# An antibody Fv against RelE from Weissella confusa

A tyrosine set among the aspartates and glutamates of a helix is the landmark of this site on the addiction module toxin RelE from Weissella confusa. The binder is an antibody Fv. All structures and binding effects described here are computed, and however reasonable they look, none has been measured.

Target sequence: MEEQLTFPDGLKPVLPNVFLSRVTRFIADNDLKDISEDIYDELEAAVDFLAETNTLPPEYKLHLLVKQPWLGYLEFHLFDDILIIAKYNNRQNTFKFLWIKTHEELHDGNIE

Starting Fv: VH: QVQLQHSGGGLEQPGGSLRISCAASGFTVSSFAMSWVRQAPGKGLQWVSTIRRILGITHYADSVRGRFTVSRDTSKNMVYLQMNSLRVEDTALYYCVKEGSLEDFWGQGTLVTVSS VL: DIQMTQSPATLSVSPGETVTLSCRASQSVNNKLAWYRHKAGQAPMILVSGASTLASGAPARFSGSGYGTEFTLTITSLQSEDFAVYYCLQYNSRPWTFGQGTKVEVK

Folding the sequences together gives this model.
């Protein structure tokens, strides 16, 4: 039974330009152009849920990462093998999107 | 509070052009996906166009692709739909929509009439 | 384009009744299905998204179910404001498409 991570009311999702650049490169590097619209649609939905409900539906499998180099980061599944890495800032109540990776890329520990 | 104020509707002839507008207050238009949805007289709803918050990517229904252009102006907090090569079947009440997964907000709509 | 077919076209019922509306997609839309209520003279109101998740501000008497191609909206104990037209919307594939609507009217 998985506990649902929930944040205080007024959670602010943040998509920095560097994250958006990483999404564009991720799509190109993994030959995902044929599902690029689905990726952007699902990102839009995730942002909406975070802003509207201060959490994500269980299907996203939002959880804390507990091993280096990712200790203290959050992860959720956009799709089966497409993962979003994020960070919560409790002073600002912000959910900051940082990386998009496959399981293999996450396992490699690449922080770029 | 969220408000969407429509303007620019009216009567036009087939082949003409018209720009309809949606002025937003209570939120920044670039922080949400914004859509146009229309309802022709006696008909159901039709999703017409979207401009996404992410990269400003635009989408169109097949019936309007190549003729309509959705855009936004963050400095004026406006969303626009430029409608070119108008056809009689474009006659409809046009709604501006602030998108969300569990919350959306619809304007009151503006009427566009295309008749010869 | 994905075609969305709603049934019945019109439903005549009394206040307080429980009704079920149906929506069928021409191909799978997974759970990317929303329901709207559209009362005359007002803008449409989202009731359900993700096939089964109640929208913020939507009354608890609304519930949705389904996955893939077959979806239902159930309204328990109809209220006066529920006599309206209901639309399903698939947002799985661009262009997003609505069903043609089901009119719920007082018997």
């Amino acid at each position: 039974m998985e506990e649902q991570l929930t944040f205080p009311d007024g959670l602010k999702p943040v998509l920095p330009n560097v994250f958006l650049s990483r999404v564009t490169r991720f799509i190109a590097d993994n030959d995902l152009k044929d599902i690029s619209e689905d990726i952007y649609d699902e990102l839009e939905a995730a942002v909406d849920f975070l802003a509207e409900t201060n959490t994500l539906p269980p299907e996203y499998k939002l959880h804390l990462l507990v091993k280096q180099p990712w200790l203290g980061y959050l992860e959720f599944h956009l799709f089966d093998d497409i993962l979003i890495i994020a960070k919560y800032n409790n002073r600002q109540n912000t959910f900051k999107f940082l990386w998009i990776k496959t399981h293999e890329e996450l396992h490699d520990g690449n922080i770029e | 509070q969220v408000q969407l104020q429509h303007s620019g509707g009216g009567l036009e002839q087939p082949g003409g052009s018209l720009r309809i507008s949606c002025a937003a207050s209570g939120f920044t238009v670039s922080s949400f996906a914004m859509s146009w949805v229309r309802q022709a007289p006696g008909k159901g709803l039709q999703w017409v166009s979207t401009i996404r918050r992410i990269l400003g990517i635009t989408h169109y229904a097949d019936s309007v692709r190549g003729r309509f252009t959705v855009s936004r102006d963050t400095s004026k907090n406006m969303v626009y739909l430029q409608m070119n090569s108008l056809r009689v079947e474009d006659t409809a009440l046009y709604y501006c929509v602030k998108e969300g997964s569990l919350e959306d907000f619809w304007g009151q709509g503006t009427l566009v009439t295309v008749s010869s | 384009d994905i075609q969305m077919t709603q049934s019945p076209a019109t439903l005549s019922v009394s206040p307080g009744e429980t009704v079920t509306l149906s929506c069928r997609a021409s191909q799978s839309v997974n759970n990317k299905l929303a329901w709207y209520r559209h009362k005359a003279g007002q803008a449409p109101m989202i009731l359900v998204s993700g096939a089964s998740t109640l929208a913020s501000g939507a009354p608890a008497r609304f519930s949705g179910s389904g996955y893939g191609t077959e979806f239902t909206l159930t309204i328990t104990s109809l209220q006066s404001e529920d006599f309206a037209v209901y639309y399903c919307l698939q947002y799985n594939s661009r262009p997003w498409t609505f069903g043609q609507g089901t009119k719920v009217e007082v018997k």

Numbering runs sequentially along each chain rather than following an antibody scheme. Binder residues are marked VH or VL, and unmarked residues belong to the target. Each design is made from the running best and compared with it.

## The heavy-chain loops at Y40 and F49

With VH I54P in place, predicted binding falls sharply. The CDR-H2 isoleucine rests against L15, Y40, L43 and E44, and its backbone hydrogen-bonds to E44. The proline design has no reliable pose. Proline lacks a backbone NH and fills less space, so it may spoil both the bond and the packing.

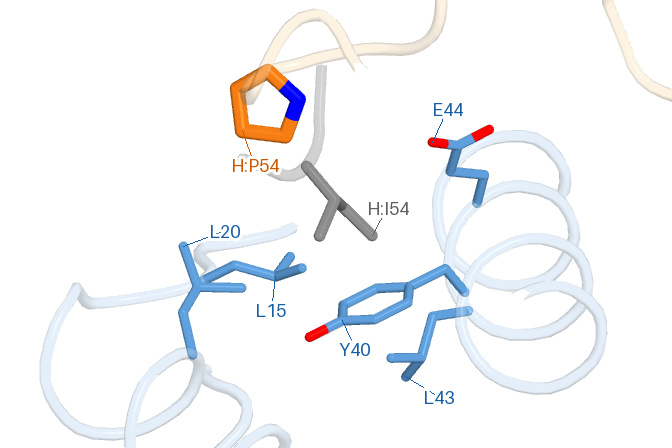
VH I54P beside target L15, L20, Y40, L43 and E44, with the old side chain in gray, the new one in orange and the target's residues in blue. Here and below, any dashes link polar atoms that lie close in one sampled model; a bond that most other predictions lack is treated as absent in the text.

Here VH I54R lowers predicted binding. Again the complex cannot be placed with confidence. A positive charge might seem suited to so acidic a target, but this side chain points into a largely hydrophobic patch, where a long, charged group is probably hard to bury.

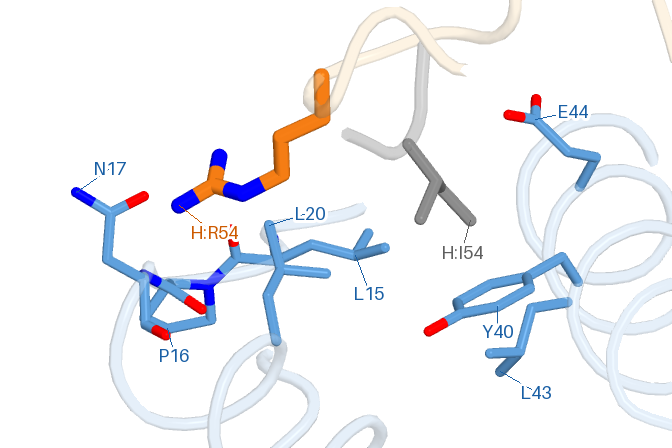
VH I54R laid onto the earlier design's pose, near target L15, L20, Y40, L43 and E44.

The next change is VH L102H, and modelled affinity for the target worsens greatly. The CDR-H3 leucine lies against F49 and makes a backbone hydrogen bond to E52. Histidine yields no dependable pose; its flat, polar ring may be a poor substitute for an aliphatic group against F49.

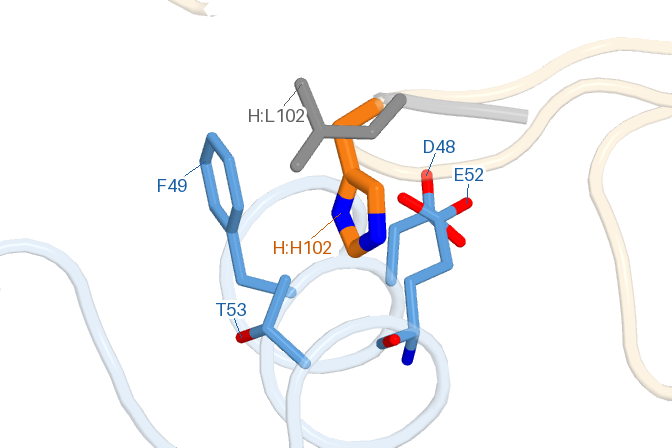
VH L102H laid onto the earlier design's pose, with target D48, F49, E52 and T53.

## The light chain at D38 and E42

With VL S93K, the predicted association with the target seems to improve. The CDR-L3 serine has no lasting contact, whereas lysine reaches D38 and forms a salt bridge. Elsewhere, VH R52 gains a hydrogen bond to the Y40 backbone but stops packing on E44, and VH S101 loses its hydrogen bonds to D48. The new charge pair likely outweighs those losses, and this design becomes the running best.

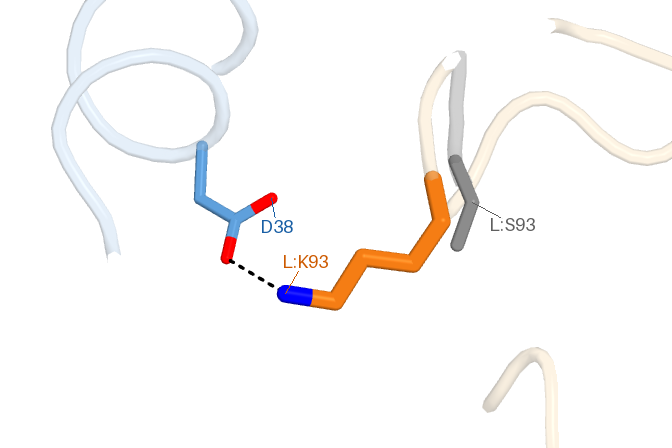
VL S93K beside target D38.

With VL K93R in place, computed binding falls. Arginine keeps the charge but loses the D38 salt bridge and finds no other stable partner. Its broader, flatter tip may not fit the approach that lysine takes. The lysine stays.

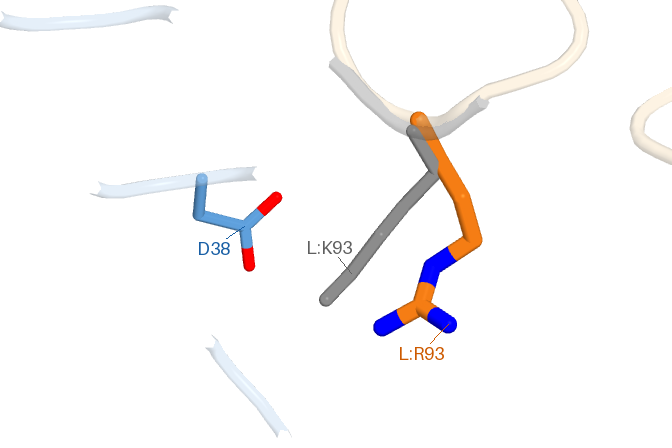
VL K93R beside target D38.

Here VL K32H lowers predicted binding steeply. The CDR-L1 lysine forms a salt bridge with E42, and the histidine design has no trustworthy pose. Histidine is shorter and mostly uncharged at neutral pH, so it probably cannot sustain that pairing.

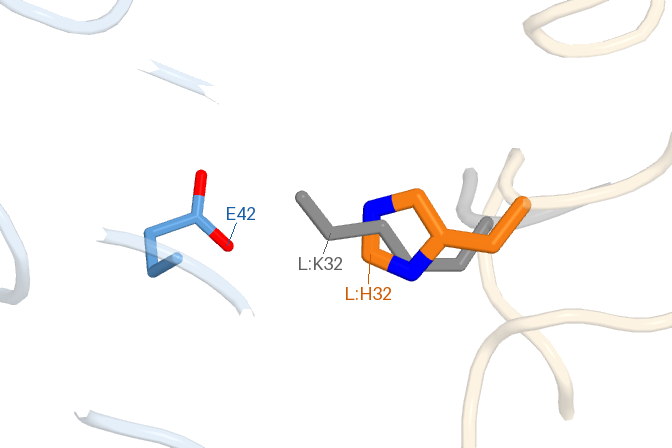
VL K32H beside target E42.

## Along the helix from E37 to E52

VH R52Y and VH E103Y go in together, and modelled affinity is much worse. VH R52 has a salt bridge to D41, packs against Y40 and D41, and hydrogen-bonds to the backbone of E37 and Y40, while VH E103 only grazes E52. No reliable pose emerges. Losing the well-connected arginine is a plausible cause, but the two changes cannot be separated.

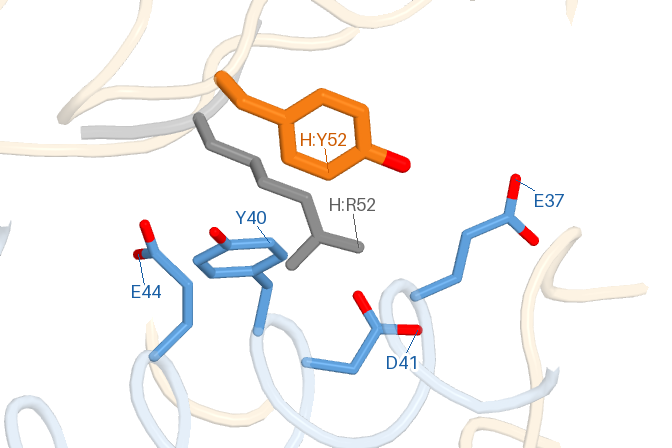
VH R52Y laid onto the earlier design's pose, with target E37, Y40, D41 and E44.

With VH S101A, the modelled association appears to strengthen. Alanine keeps the serine's contact with F49 and its backbone hydrogen bond to E52, and adds packing against D48. The serine no longer hydrogen-bonds to D48 in the running best, so removing its hydroxyl may spare the cost of burying an unpaired polar group. The alanine is carried forward alongside VL K93.

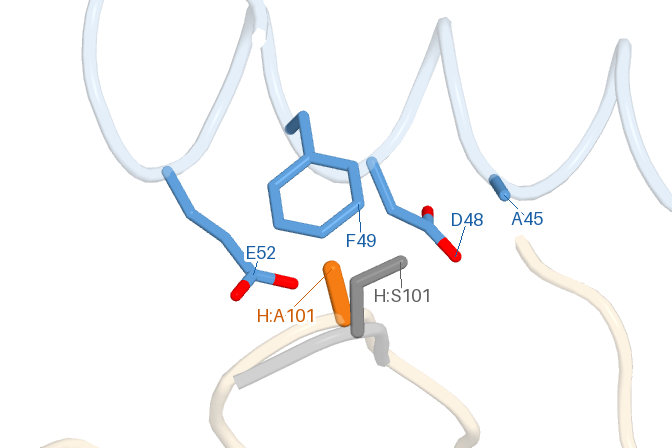
VH S101A among target A45, D48, F49 and E52.

With VH L55G in place, predicted binding drops. Leucine covers L20 and Y40, while glycine makes no persistent contact. VH R53 also loses its hydrogen bond to the E44 backbone. The change removes hydrophobic surface and may loosen CDR-H2 as well.

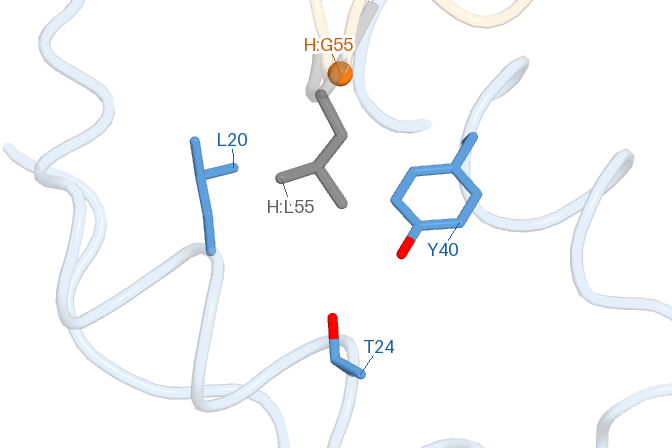
VH L55G near target L20, T24 and Y40.

Here VH L102Y with VL R94L lowers computed binding by a wide margin. The pair replaces the leucine on F49 and an arginine that lies against E37 and forms a salt bridge with D41. The resulting pose is uncertain. A bulky ring at the first position or a missing charge at the second could each be responsible.

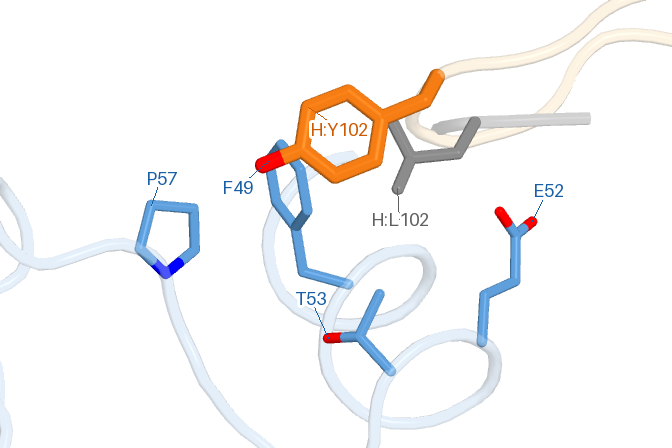
VH L102Y with target F49, E52, T53 and P57.

The next design carries VH S31I, and predicted affinity worsens greatly. Neither serine nor isoleucine makes lasting contact with the target from this CDR-H1 position, although VH R53 loses its salt bridge to E44. The larger side chain may disturb the neighbouring loop, but the contacts do not fully explain so large a drop.

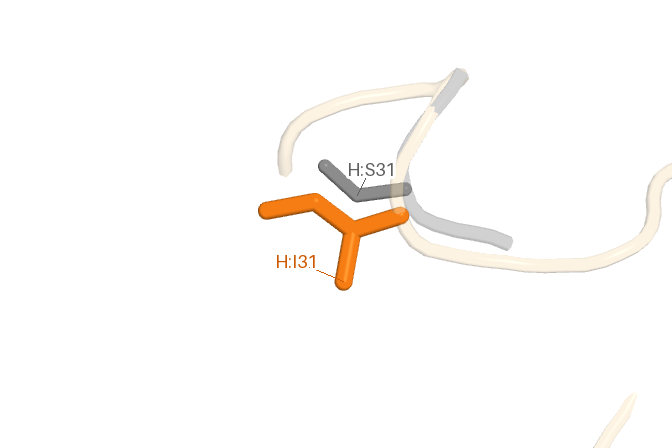
VH S31I, with no target residue close enough to be drawn.

## CDR-H3 around E52

With VH E103D, the predicted association seems to deteriorate. In the running best, the glutamate packs against E52 and makes a backbone hydrogen bond to it, despite their like charges. The shorter aspartate hardly reaches E52. VH A33 picks up contact with E44 and VH L102 with T53, but VH R53 loses its bond to the E44 backbone. The lost interactions apparently matter more than the new ones.

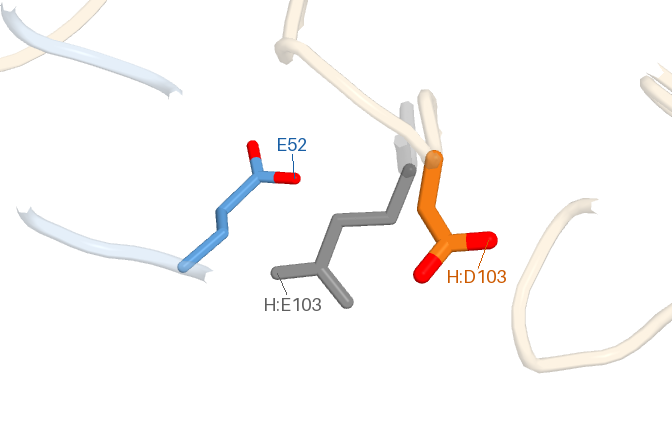
VH E103D beside target E52.

With VH G100R in place, modelled binding falls. Glycine only brushes D48 and E52, whereas arginine packs against E52 and forms a salt bridge with it. VL N31 also gains a hydrogen bond to E59. However, VH E103 loses its packing on E52, and VH R52 its bond to the Y40 backbone. The loop may need glycine's small size or flexibility more than an extra charge pair.

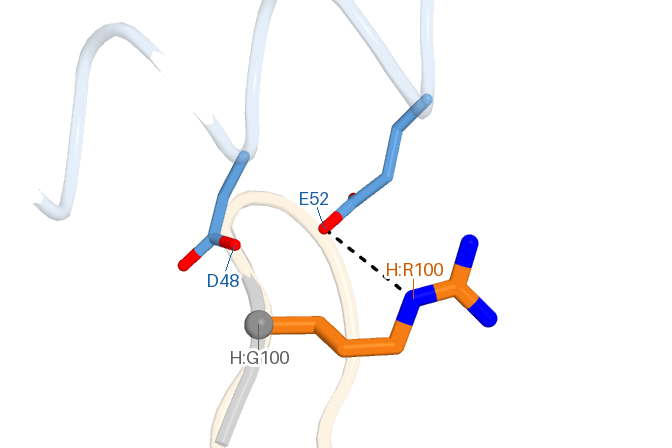
VH G100R near target D48 and E52.

Here VH I54M with VH G100D lowers predicted binding sharply. No dependable pose is found. Methionine is hydrophobic but lacks the branched shape that isoleucine presents to L15, Y40 and L43, and aspartate brings negative charge close to D48 and E52. Either change, or both, could account for the result.

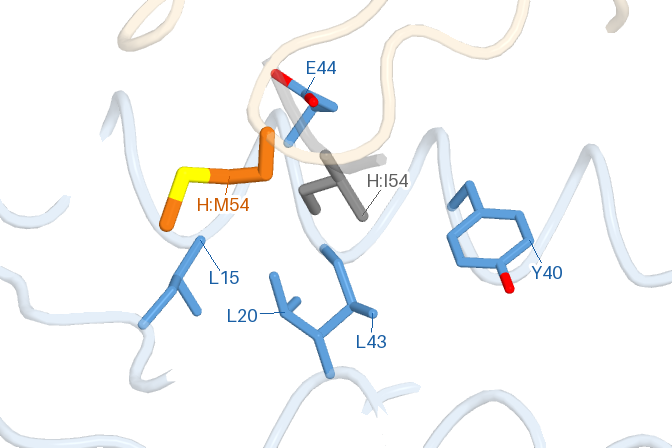
VH I54M laid onto the earlier design's pose, with target L15, L20, Y40, L43 and E44.

## The Y40 rim, E44 and F49

VH I57S and VL N30S go in together, and computed affinity improves. VH S57 still touches Y40, as the isoleucine does, and neither residue at VL position 30 has a stable target contact. VH R52 gains a salt bridge with E37 while giving up its packing on D41 and its bonds to the E37 and Y40 backbone. VH R53 now meets L15, and VH L102 meets T53. This resettling may explain the gain, though neither change can be credited alone. Both join the running best.

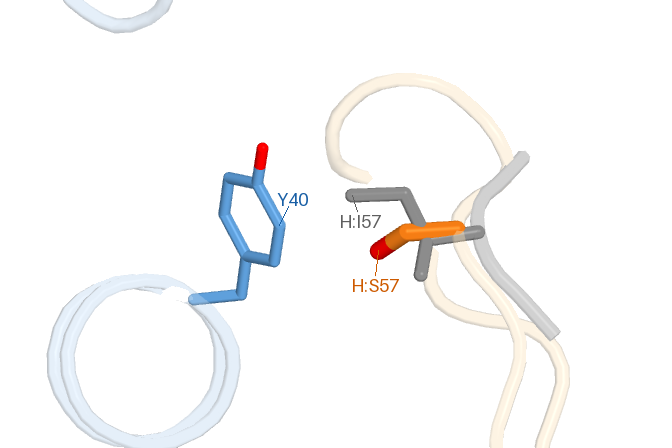
VH I57S beside target Y40.

With VH F32W and VH R53S, the predicted association seems to deteriorate badly. Tryptophan packs on D48 and E52, where phenylalanine only skims D48. Serine hydrogen-bonds to E44 but lacks the arginine's salt bridges to E44 and D48 and its packing on L15, E44 and V47. VH A33 gains contact with E44, while VH R52, VH S57 and VH H59 lose packing on E44, Y40 and E37, respectively. The missing arginine is a likely cause, although the tryptophan may contribute.

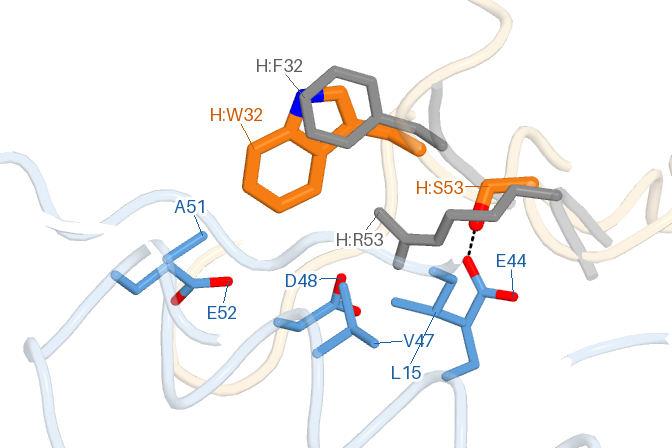
VH R53S and VH F32W with target L15, E44, V47, D48, A51 and E52.

With VH L102I in place, predicted binding stays about level. Isoleucine keeps the F49 packing and the backbone bond to E52 but loses the contact with T53. VH E103 gains a backbone bond to E52, and their charges no longer sit close together. Compared with histidine, this suggests that the position suits a branched aliphatic side chain. The running best keeps its leucine.

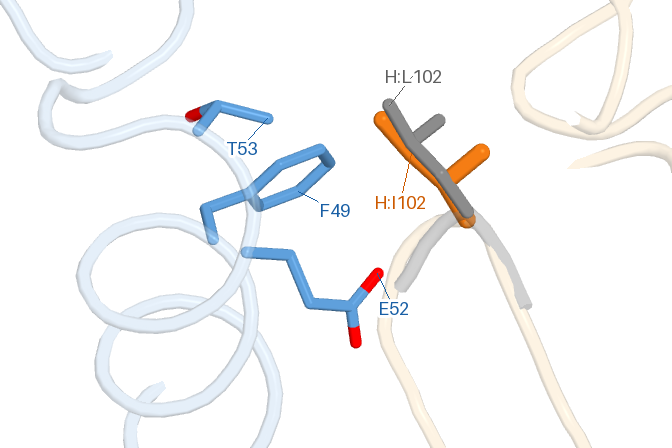
VH L102I with target F49, E52 and T53.

Here VH R53F with VH A101P lowers modelled binding. Phenylalanine keeps the packing on E44 and V47 and the backbone bond to E44, but cannot form the arginine's salt bridges. Proline packs on D48, F49 and E52, yet loses the alanine's backbone bond to E52. VH L102 loses its own bond to E52, and VH S57 leaves Y40. New contacts from VH R52 to E37 and from the VL R94 backbone to D38 evidently do not compensate, and the loss cannot be assigned to either change alone.

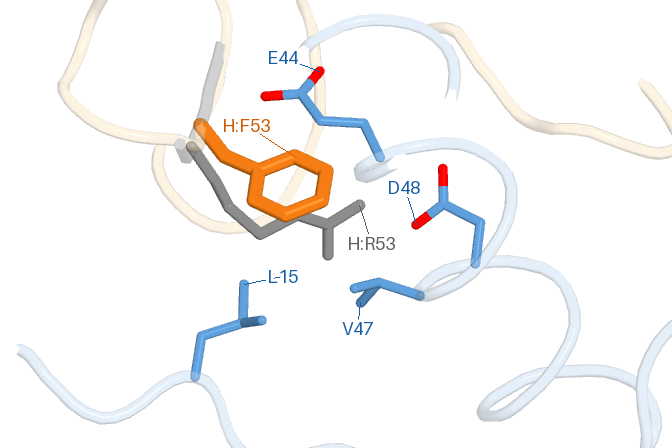
VH R53F with target L15, E44, V47 and D48.

## The complete interface

The best design overall carries VH I57S, VH S101A, VL N30S and VL S93K. It is predicted to bind far better than the starting Fv, and its interface is modelled with confidence.

Final Fv: VH: QVQLQHSGGGLEQPGGSLRISCAASGFTVSSFAMSWVRQAPGKGLQWVSTIRRILGSTHYADSVRGRFTVSRDTSKNMVYLQMNSLRVEDTALYYCVKEGALEDFWGQGTLVTVSS VL: DIQMTQSPATLSVSPGETVTLSCRASQSVSNKLAWYRHKAGQAPMILVSGASTLASGAPARFSGSGYGTEFTLTITSLQSEDFAVYYCLQYNKRPWTFGQGTKVEVK

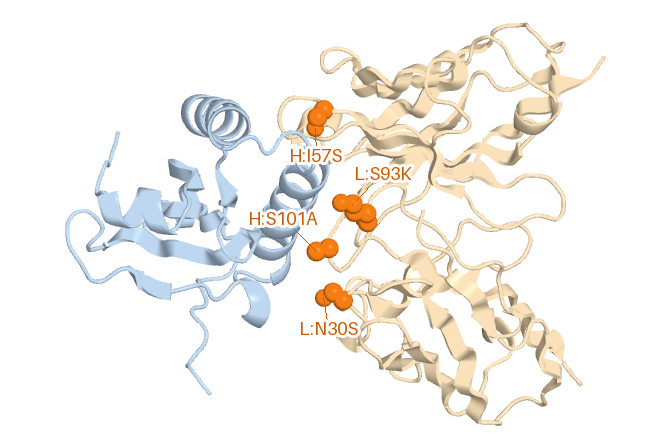
The whole final complex, with the target in pale blue, the binder in pale orange and the side chains that differ from the start as orange spheres.

The predictions favor a binder that covers the hydrophobic patches and places positive charges on the surrounding acids. VH I54 fills the patch formed by L15, Y40 and L43, with VH L55 against Y40. At F49, they favor alanine at VH 101 and leucine or isoleucine at VH 102, both positions making backbone hydrogen bonds to E52.

Among the charges, VL K32 pairs with E42 and VL K93 with D38, where lysine does better than arginine. VH R52 pairs with E37 and D41, VH R53 with E44 and D48, and VL R94 with D41. These arginines are only replaced in combined changes, so their individual importance is less certain. The predictions also favor keeping VH S31 and VH G100 small and retaining glutamate at VH 103, while serines at VH 57 and VL 30 are supported as a pair.

They argue against proline or arginine at VH 54, histidine at VH 102 or VL 32, and removing the side chain at VH 55. Even on this acidic surface, added positive charge is predicted to help only where it reaches a partner and leaves the nearby packing intact.